# Reading the interface of a minibinder against Deipe_0552

The binder covered a surface of the UPF0301 protein Deipe_0552 made mostly of loops, with a helix contributing one part. Methionine, leucine and proline offered nonpolar patches among polar neighbours, and one loop exposed backbone groups for hydrogen bonding.

Target sequence: MTAPLTYLVASPHMVGTMFERAVVLLLEHSANGAMGLIVNLQTEMPIGELLAIAEGRTDHAFLGGPVEPQVGWCLYETPTGKPGELRLAATLHVTSGLEVLQEVLEQGGEFMLLLGYAGWSAGQLELETRAGSWVFLEAGPELALQIPAEERWDKAWELLGVDPHSLASGGAQA

Starting binder, 71 residues: MTKKQKRILLKVLKFIARLNKNRGSFEAKFSNGEIVIVDANNKSLDKLYDKYLKGQEKKPDKKIISLSFIG

Co-folded model of the target and the binder:
């Protein structure tokens, strides 16, 4: 059984922060806090400059968040079957392992390389949500990977059926 | 981390700093328990690079084990 994926969608009030128009794929959310990957914050760095195994590739890396930017994450469509692969949905997997990443690059398919992650301490996400900074969205894996990154925020609001500019103001920092 | 990867990390840290209007700080924790707070601006990040990242592979007791923007 696959549960729907949970995303955080930044309100327009996040302008001027790194979370401006952000769409976050939540990986963990519990009483102890939350962790996710920003799936639409593209950097200017080609992944071929980041990793020897990606030499010659011009895909740009994404900034998954401000926590541990030296740690890479890969979101990808086609499972590798290797240890270190976490299945999020039938067409979405995540890894931080170089061995798995090498297979992802070799097999060809949709993928993203992300640097770092976004984190919230206990109670912090709930407080920011009550302040109007985030709206929770349950949606398919396409929002994280197959839909073009620059369209994801607008698509998220379309799926919510809400005009983003009708929300109350609020701010959030990671 | 290779020399190239360390340079790229510096670029990423500067990118995060610019997105936050060069406000706030980074917290770096090292394997020897040392914690360093660095202002999120180009000058301070260059000093972090020169003092802690450059040549890090030669200092196994001073490897960065966590690094985060803390506002």
């Amino acid at each position: 059984m696959t549960a729907p994926l949970t995303y955080l969608v930044a309100s327009p009030h996040m302008v001027g922060t790194m979370f401006e128009r952000a769409v976050v794929l939540l990986l963990e959310h519990s009483a102890n806090g939350a962790m996710g990957l920003i799936v639409n914050l593209q950097t200017e760095m080609p992944i071929g400059e980041l990793l020897a195994i990606a030499e010659g590739r011009t895909d740009h890396a994404f900034l998954g968040g401000p926590v541990e930017p030296q740690v890479g994450w890969c979101l990808y469509e086609t499972p590798t079957g290797k240890p270190g692969e976490l299945r999020l949905a039938a067409t979405l997997h995540v890894t931080s392992g170089l061995e798995v990443l090498q297979e992802v690059l070799e097999q060809g398919g949709e993928f993203m390389l992300l640097l770092g992650y976004a984190g919230w301490s206990a109670g912090q996400l709930e407080l920011e949500t009550r302040a109007g900074s985030w709206v929770f969205l349950e949606a398919g894996p396409e929002l994280a990977l197959q839909i073009p990154a620059e369209e994801r925020w607008d698509k998220a609001w379309e799926l919510l059926g809400v005009d983003p500019h009708s929300l109350a103001s609020g701010g959030a920092q990671a | 981390m290779t020399k190239k990867q360390k340079r790229i990390l510096l670029k990423v840290l500067k990118f995060i700093a610019r997105l936050n209007k060069n406000r706030g700080s980074f917290e770096a924790k090292f394997s020897n328990g040392e914690i360093v707070i660095v202002d999120a601006n180009n000058k301070s990040l260059d000093k972090l690079y020169d003092k802690y990242l450059k040549g890090q592979e030669k200092k196994p007791d001073k490897k960065i084990i966590s690094l985060s923007f803390i506002g």

The binder's first helix lay across target residues including Met18, Met45, Leu50 and Leu63, while its third strand paired with the backbone of target Pro66 and Glu68. All structures here were predicted, and all binding outcomes were computed from them rather than measured. Each variant was made from, and compared with, the best design so far, called the incumbent.

## 1. K4E, I16H, L19K and L67P

In the binder's helix, Lys4 touched target Glu49, Ile16 met target Leu63, Pro66 and Pro69, and Leu19 met target Met18 and Leu41. In its strand, Leu67 paired with target Glu68.

This variant showed far poorer predicted binding and could not be placed reliably on the target. Proline lacks the amide hydrogen used in strand pairing, and two nonpolar helix contacts became polar, but no single substitution could be blamed.

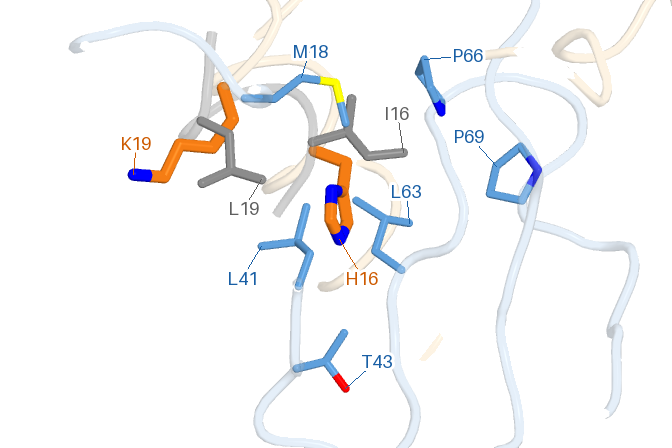
I16H and L19K laid onto the incumbent's pose near target Met18, Leu41, Leu63 and Pro66, with old side chains gray, new ones orange and target residues blue. Only one of the repeated predictions is pictured each time, with dashes for its possible hydrogen bonds; the text counts only contacts that most of the models share.

## 2. L19F, K21R, S68A and F69I

Binder Leu19 rested on target Met18 and Leu41, and the loop residue Lys21 on target Gly16. Binder Ser68 and Phe69 lay against target Val67 and Pro66, respectively.

With these substitutions, the binder was expected to bind far less strongly. No dependable pose emerged. Reshaping both helix and strand contacts may have spoiled the fit, even with charge conserved.

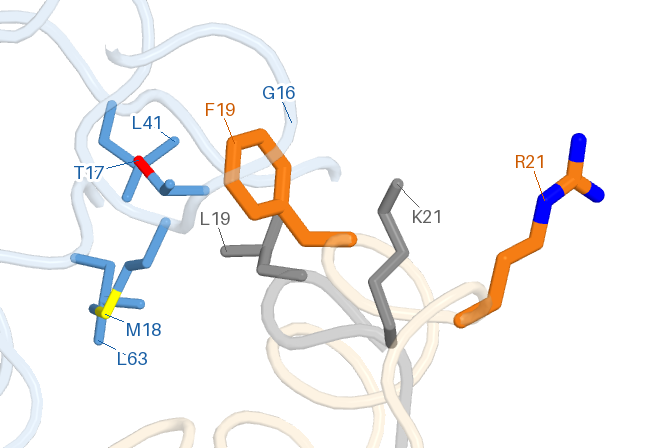
L19F and K21R beside target Gly16, Thr17, Met18, Leu41 and Leu63.

## 3. F69Y

Binder Phe69, in the third strand, sat against target Pro66 and shared a backbone hydrogen bond with it.

The F69Y variant was modelled to bind about as tightly as the incumbent and was not kept. Tyrosine preserved both interactions, suggesting that its extra hydroxyl was tolerated but added little.

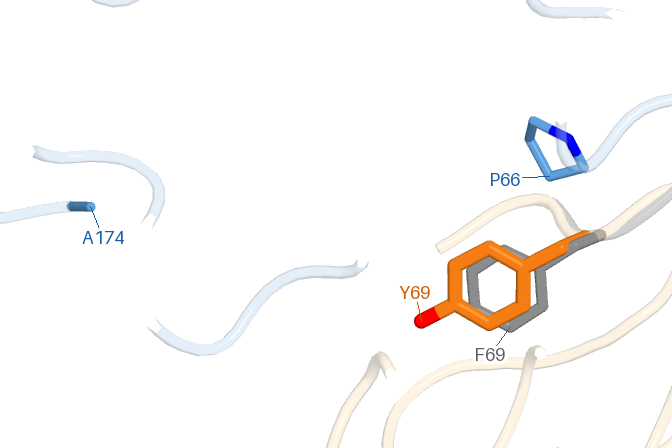
F69Y with target Pro66 and Ala174.

## 4. I70G

Binder Ile70, just beyond the third strand, had no consistent contact with the target.

The I70G variant showed much poorer computed binding, and its placement became uncertain. Direct contacts did not explain this. Glycine may have loosened the strand's end or removed packing within the binder.

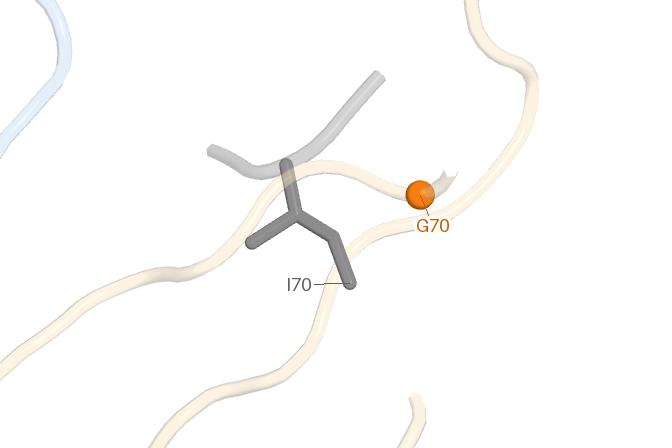
I70G laid onto the incumbent's pose, with no target residue near enough to draw.

## 5. N20V, I64Y, S66H and L67K

Binder Asn20, in the helix, grazed target Met18, while the loop residue Ile64 had no regular partner. Binder Ser66 brushed target Glu68, whose backbone paired with binder Leu67.

Edited this way, the binder was predicted to bind far less strongly. It had no trustworthy pose. A charge at position 67 may have disturbed the strand, although the other substitutions could also have contributed.

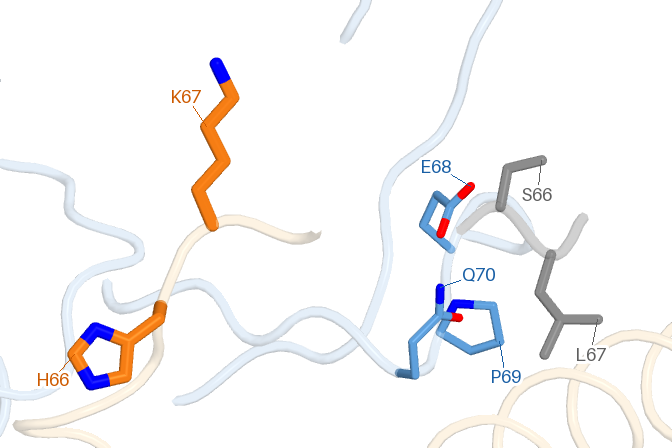
L67K and S66H superimposed on the incumbent's pose near target Glu68, Pro69 and Gln70.

## 6. K4A, F15N, L67F and S68E

Binder Lys4 touched target Glu49, and binder Phe15 covered target Thr43 and Leu63. In the binder's strand, Leu67 paired with target Glu68 and Ser68 met target Val67.

The variant was computed to bind far less tightly than the incumbent, which remained the starting design. With no reliable pose, the cause was unclear. Added bulk and a negative charge near target Glu68 were plausible contributors.

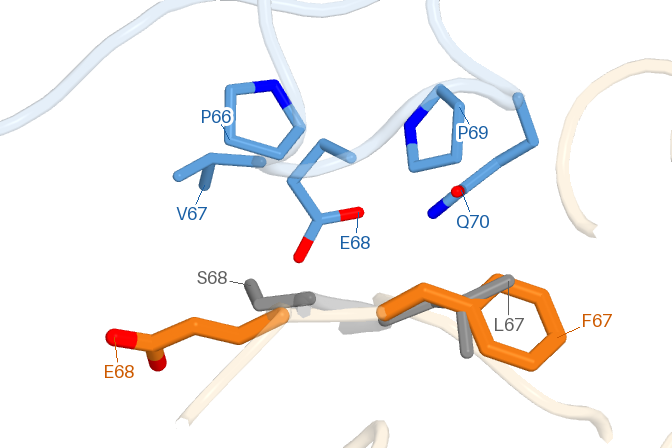
L67F and S68E laid onto the incumbent's pose along target Pro66 through Gln70.

## 7. I64F

Binder Ile64 sat in the loop before the third strand, without a lasting target contact.

The I64F variant showed better predicted binding and became the incumbent. Phenylalanine rested against target Gln70, and binder Ser66 settled against target Glu68. The ring probably reached a surface that isoleucine could not, helping to seat the neighbouring strand.

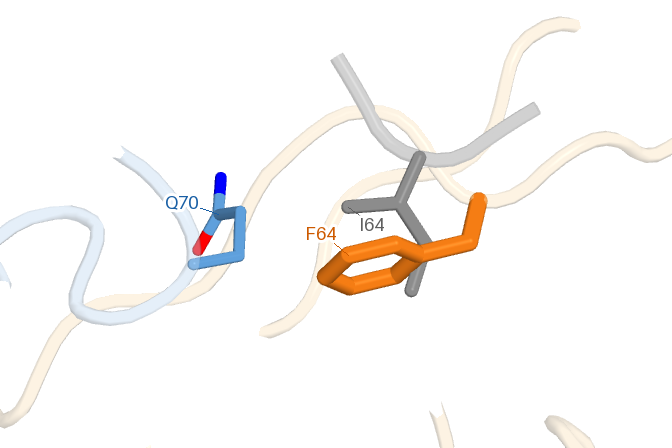
I64F beside target Gln70.

## 8. F15E

Binder Phe15 projected from the helix onto target Thr43 and Leu63.

With F15E, the binder was expected to bind more strongly, and the substitution was carried forward. Glutamate only skimmed target Leu63, while binder Ile16 lost that residue and gained target Met18. Removing the bulky ring may have let the helix settle differently, which would not require any benefit from the charge itself.

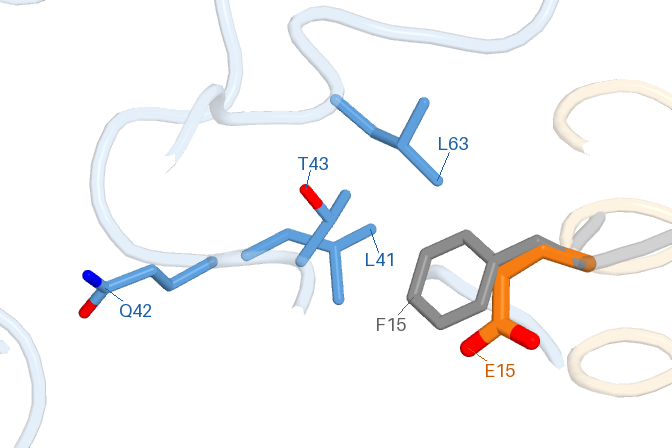
F15E near target Leu41, Gln42, Thr43 and Leu63.

## 9. L67Q

Binder Leu67 paired with the backbone of target Glu68 and, in this incumbent, also leaned on target Pro69.

The L67Q variant was modelled to bind far less tightly than the incumbent and was dropped. It could not be positioned with confidence. Glutamine can form the same backbone bonds, so the loss pointed to a need for a nonpolar side chain here.

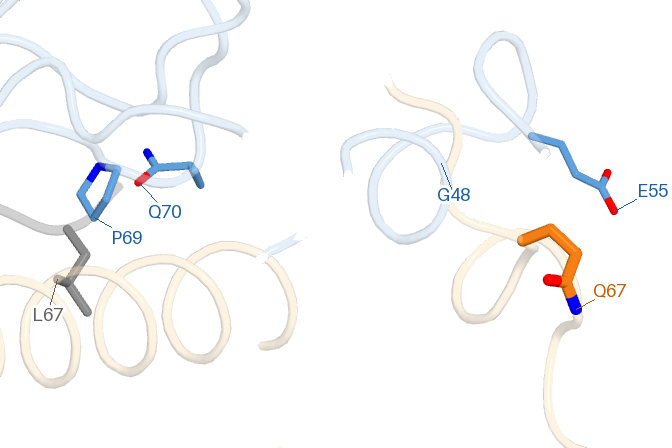
L67Q overlaid on the incumbent's pose with target Gly48, Glu55, Pro69 and Gln70.

## 10. L67I

The same binder leucine, bonded to target Glu68 and touching target Pro69, was changed to its isomer.

The L67I variant showed far better computed binding and became the incumbent. The backbone bond persisted, but packing against target Pro69 was lost, as was that of binder Ile16 against target Pro66, so contacts did not explain the gain. Isoleucine branches at its beta carbon and favors extended backbones, and it may have steadied the strand while keeping the position nonpolar.

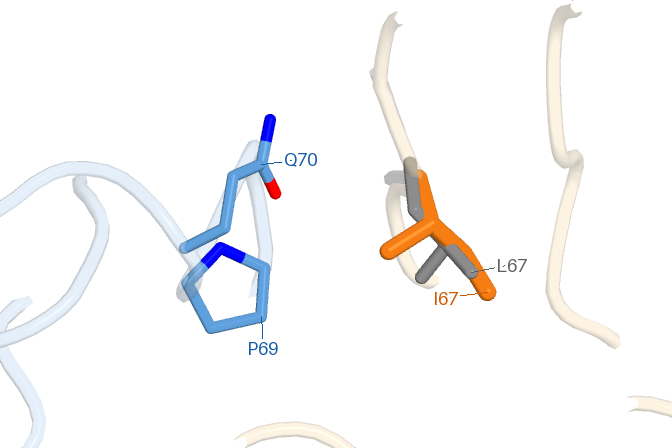
L67I beside target Pro69 and Gln70.

## 11. K6Y, E15L, K21Q and F69Y

In the binder's helix, Lys6 had no stable target contact and Glu15 grazed target Leu63. Binder Lys21 touched target Gly16, and binder Phe69 paired with target Pro66.

With these substitutions, the binder was predicted to bind more strongly, and all four were kept. Binder Leu15 now nestled against target Leu63, while binder Gln21 and Tyr69 retained their predecessors' contacts and Tyr6 gained none. The added nonpolar contact was one possible explanation, but this variant did not isolate it.

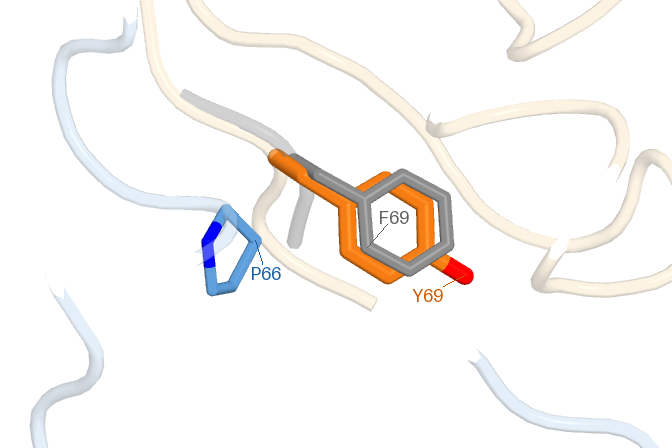
F69Y against target Pro66.

## 12. L15E

Binder Leu15, resting on target Leu63, was returned to glutamate.

The L15E variant was computed to bind about as tightly as the incumbent, so leucine stayed. Glutamate again made only glancing contact with target Leu63. Leucine's closer packing therefore seemed to matter little, and was unlikely to explain the preceding gain alone.

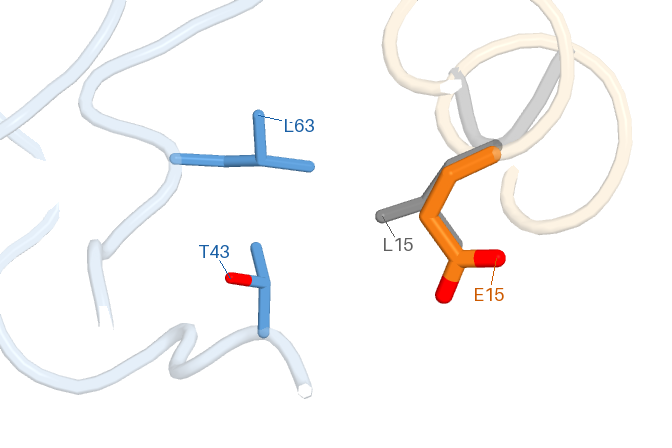
L15E near target Thr43 and Leu63.

## 13. V12L, I16F, N20Y and Y69K

Binder Val12 touched target Met45 and Pro69, and binder Ile16 by now met target Met18, Leu63, Pro66 and Pro69. Binder Asn20 hydrogen-bonded to the backbone of target Met18, and binder Tyr69 paired with target Pro66.

This variant showed far poorer modelled binding, with no credible pose. Three larger side chains may have crowded the helix face, and lysine removed a ring from the strand, but their effects could not be separated.

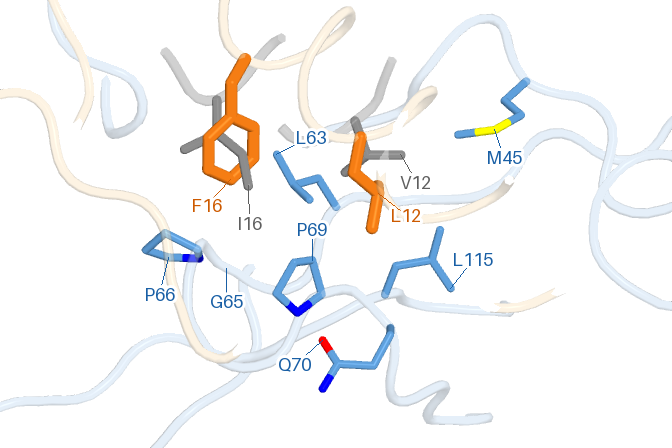
I16F and V12L among target Met45, Leu63, Pro66, Pro69 and Leu115.

## 14. I8R

Binder Ile8, early in the helix, lay against the target's helical Glu49 and Leu50.

With I8R, the binder was expected to bind about as strongly, and the incumbent stood. Arginine kept both contacts and added a salt bridge to target Glu49 and a hydrogen bond to its backbone. Binder Arg23 also bonded to the backbone of target Gly16. The cost of stripping water from polar groups and ordering long side chains may have offset these additions.

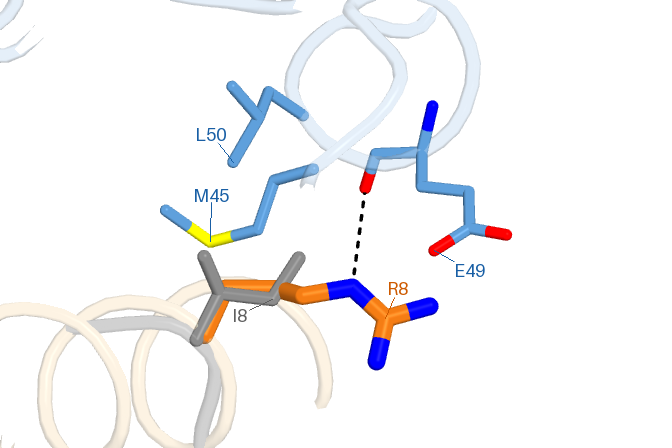
I8R with target Met45, Glu49 and Leu50.

## 15. I67H

The backbone of binder Ile67 hydrogen-bonded to target Glu68 and, in this incumbent, to target Gln70.

The I67H variant was predicted to bind far less tightly than the incumbent and was set aside. Both bonds survived, but binder Ser66 lost its packing against target Glu68. The polar ring probably supported the strand's fit less well than isoleucine did.

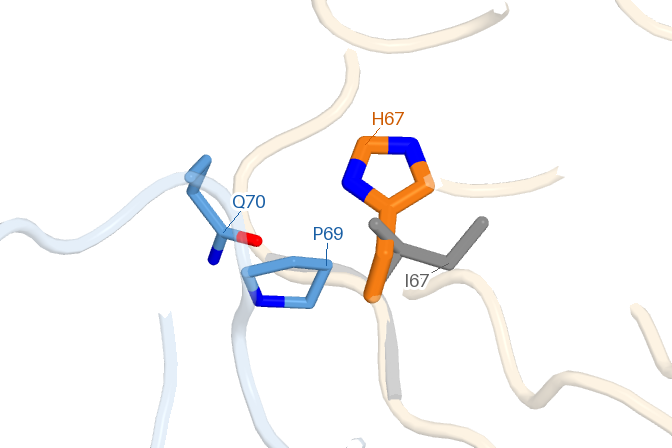
I67H beside target Pro69 and Gln70.

## What the target wants from a binder

The best design was variant 11, with far better predicted binding than the start and a confidently modelled interface. It carried K6Y, F15L, K21Q, I64F, L67I and F69Y.

Final sequence: MTKKQYRILLKVLKLIARLNQNRGSFEAKFSNGEIVIVDANNKSLDKLYDKYLKGQEKKPDKKFISISYIG

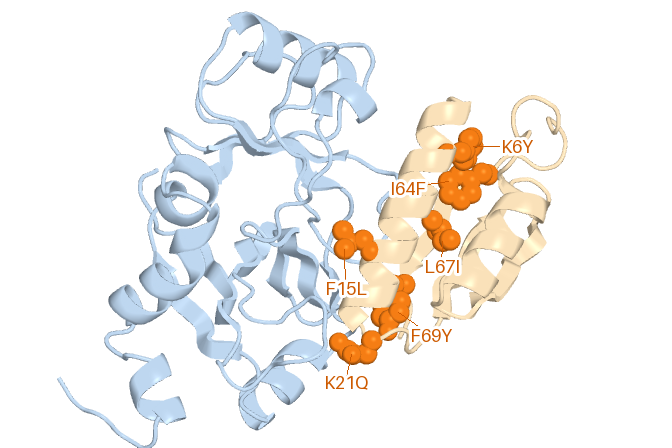
The final complex, with the target pale blue, the binder pale orange and side chains that differ from the start as orange spheres.

The predictions favored a binder strand paired with the target loop from Pro66 to Gln70. Binder position 67 did best with isoleucine, far ahead of leucine, while glutamine and histidine were heavily penalized. Phenylalanine at binder position 64 reached target Gln70, and either phenylalanine or tyrosine at binder position 69 suited target Pro66.

On the binder's helix, the favored design kept aliphatic Leu9, Val12, Ile16 and Leu19 against the target's nonpolar patches, with Asn20 bonding to target backbone, though none of these was varied alone. Binder position 15 accepted glutamate or leucine, with phenylalanine less favored, and position 8 accepted isoleucine or arginine.

The predictions argued against polar residues at binder position 67 and glycine at 70 and, less certainly, against bulkier or polar replacements at 12, 16 and 19. Extra contacts alone did not guarantee better computed binding.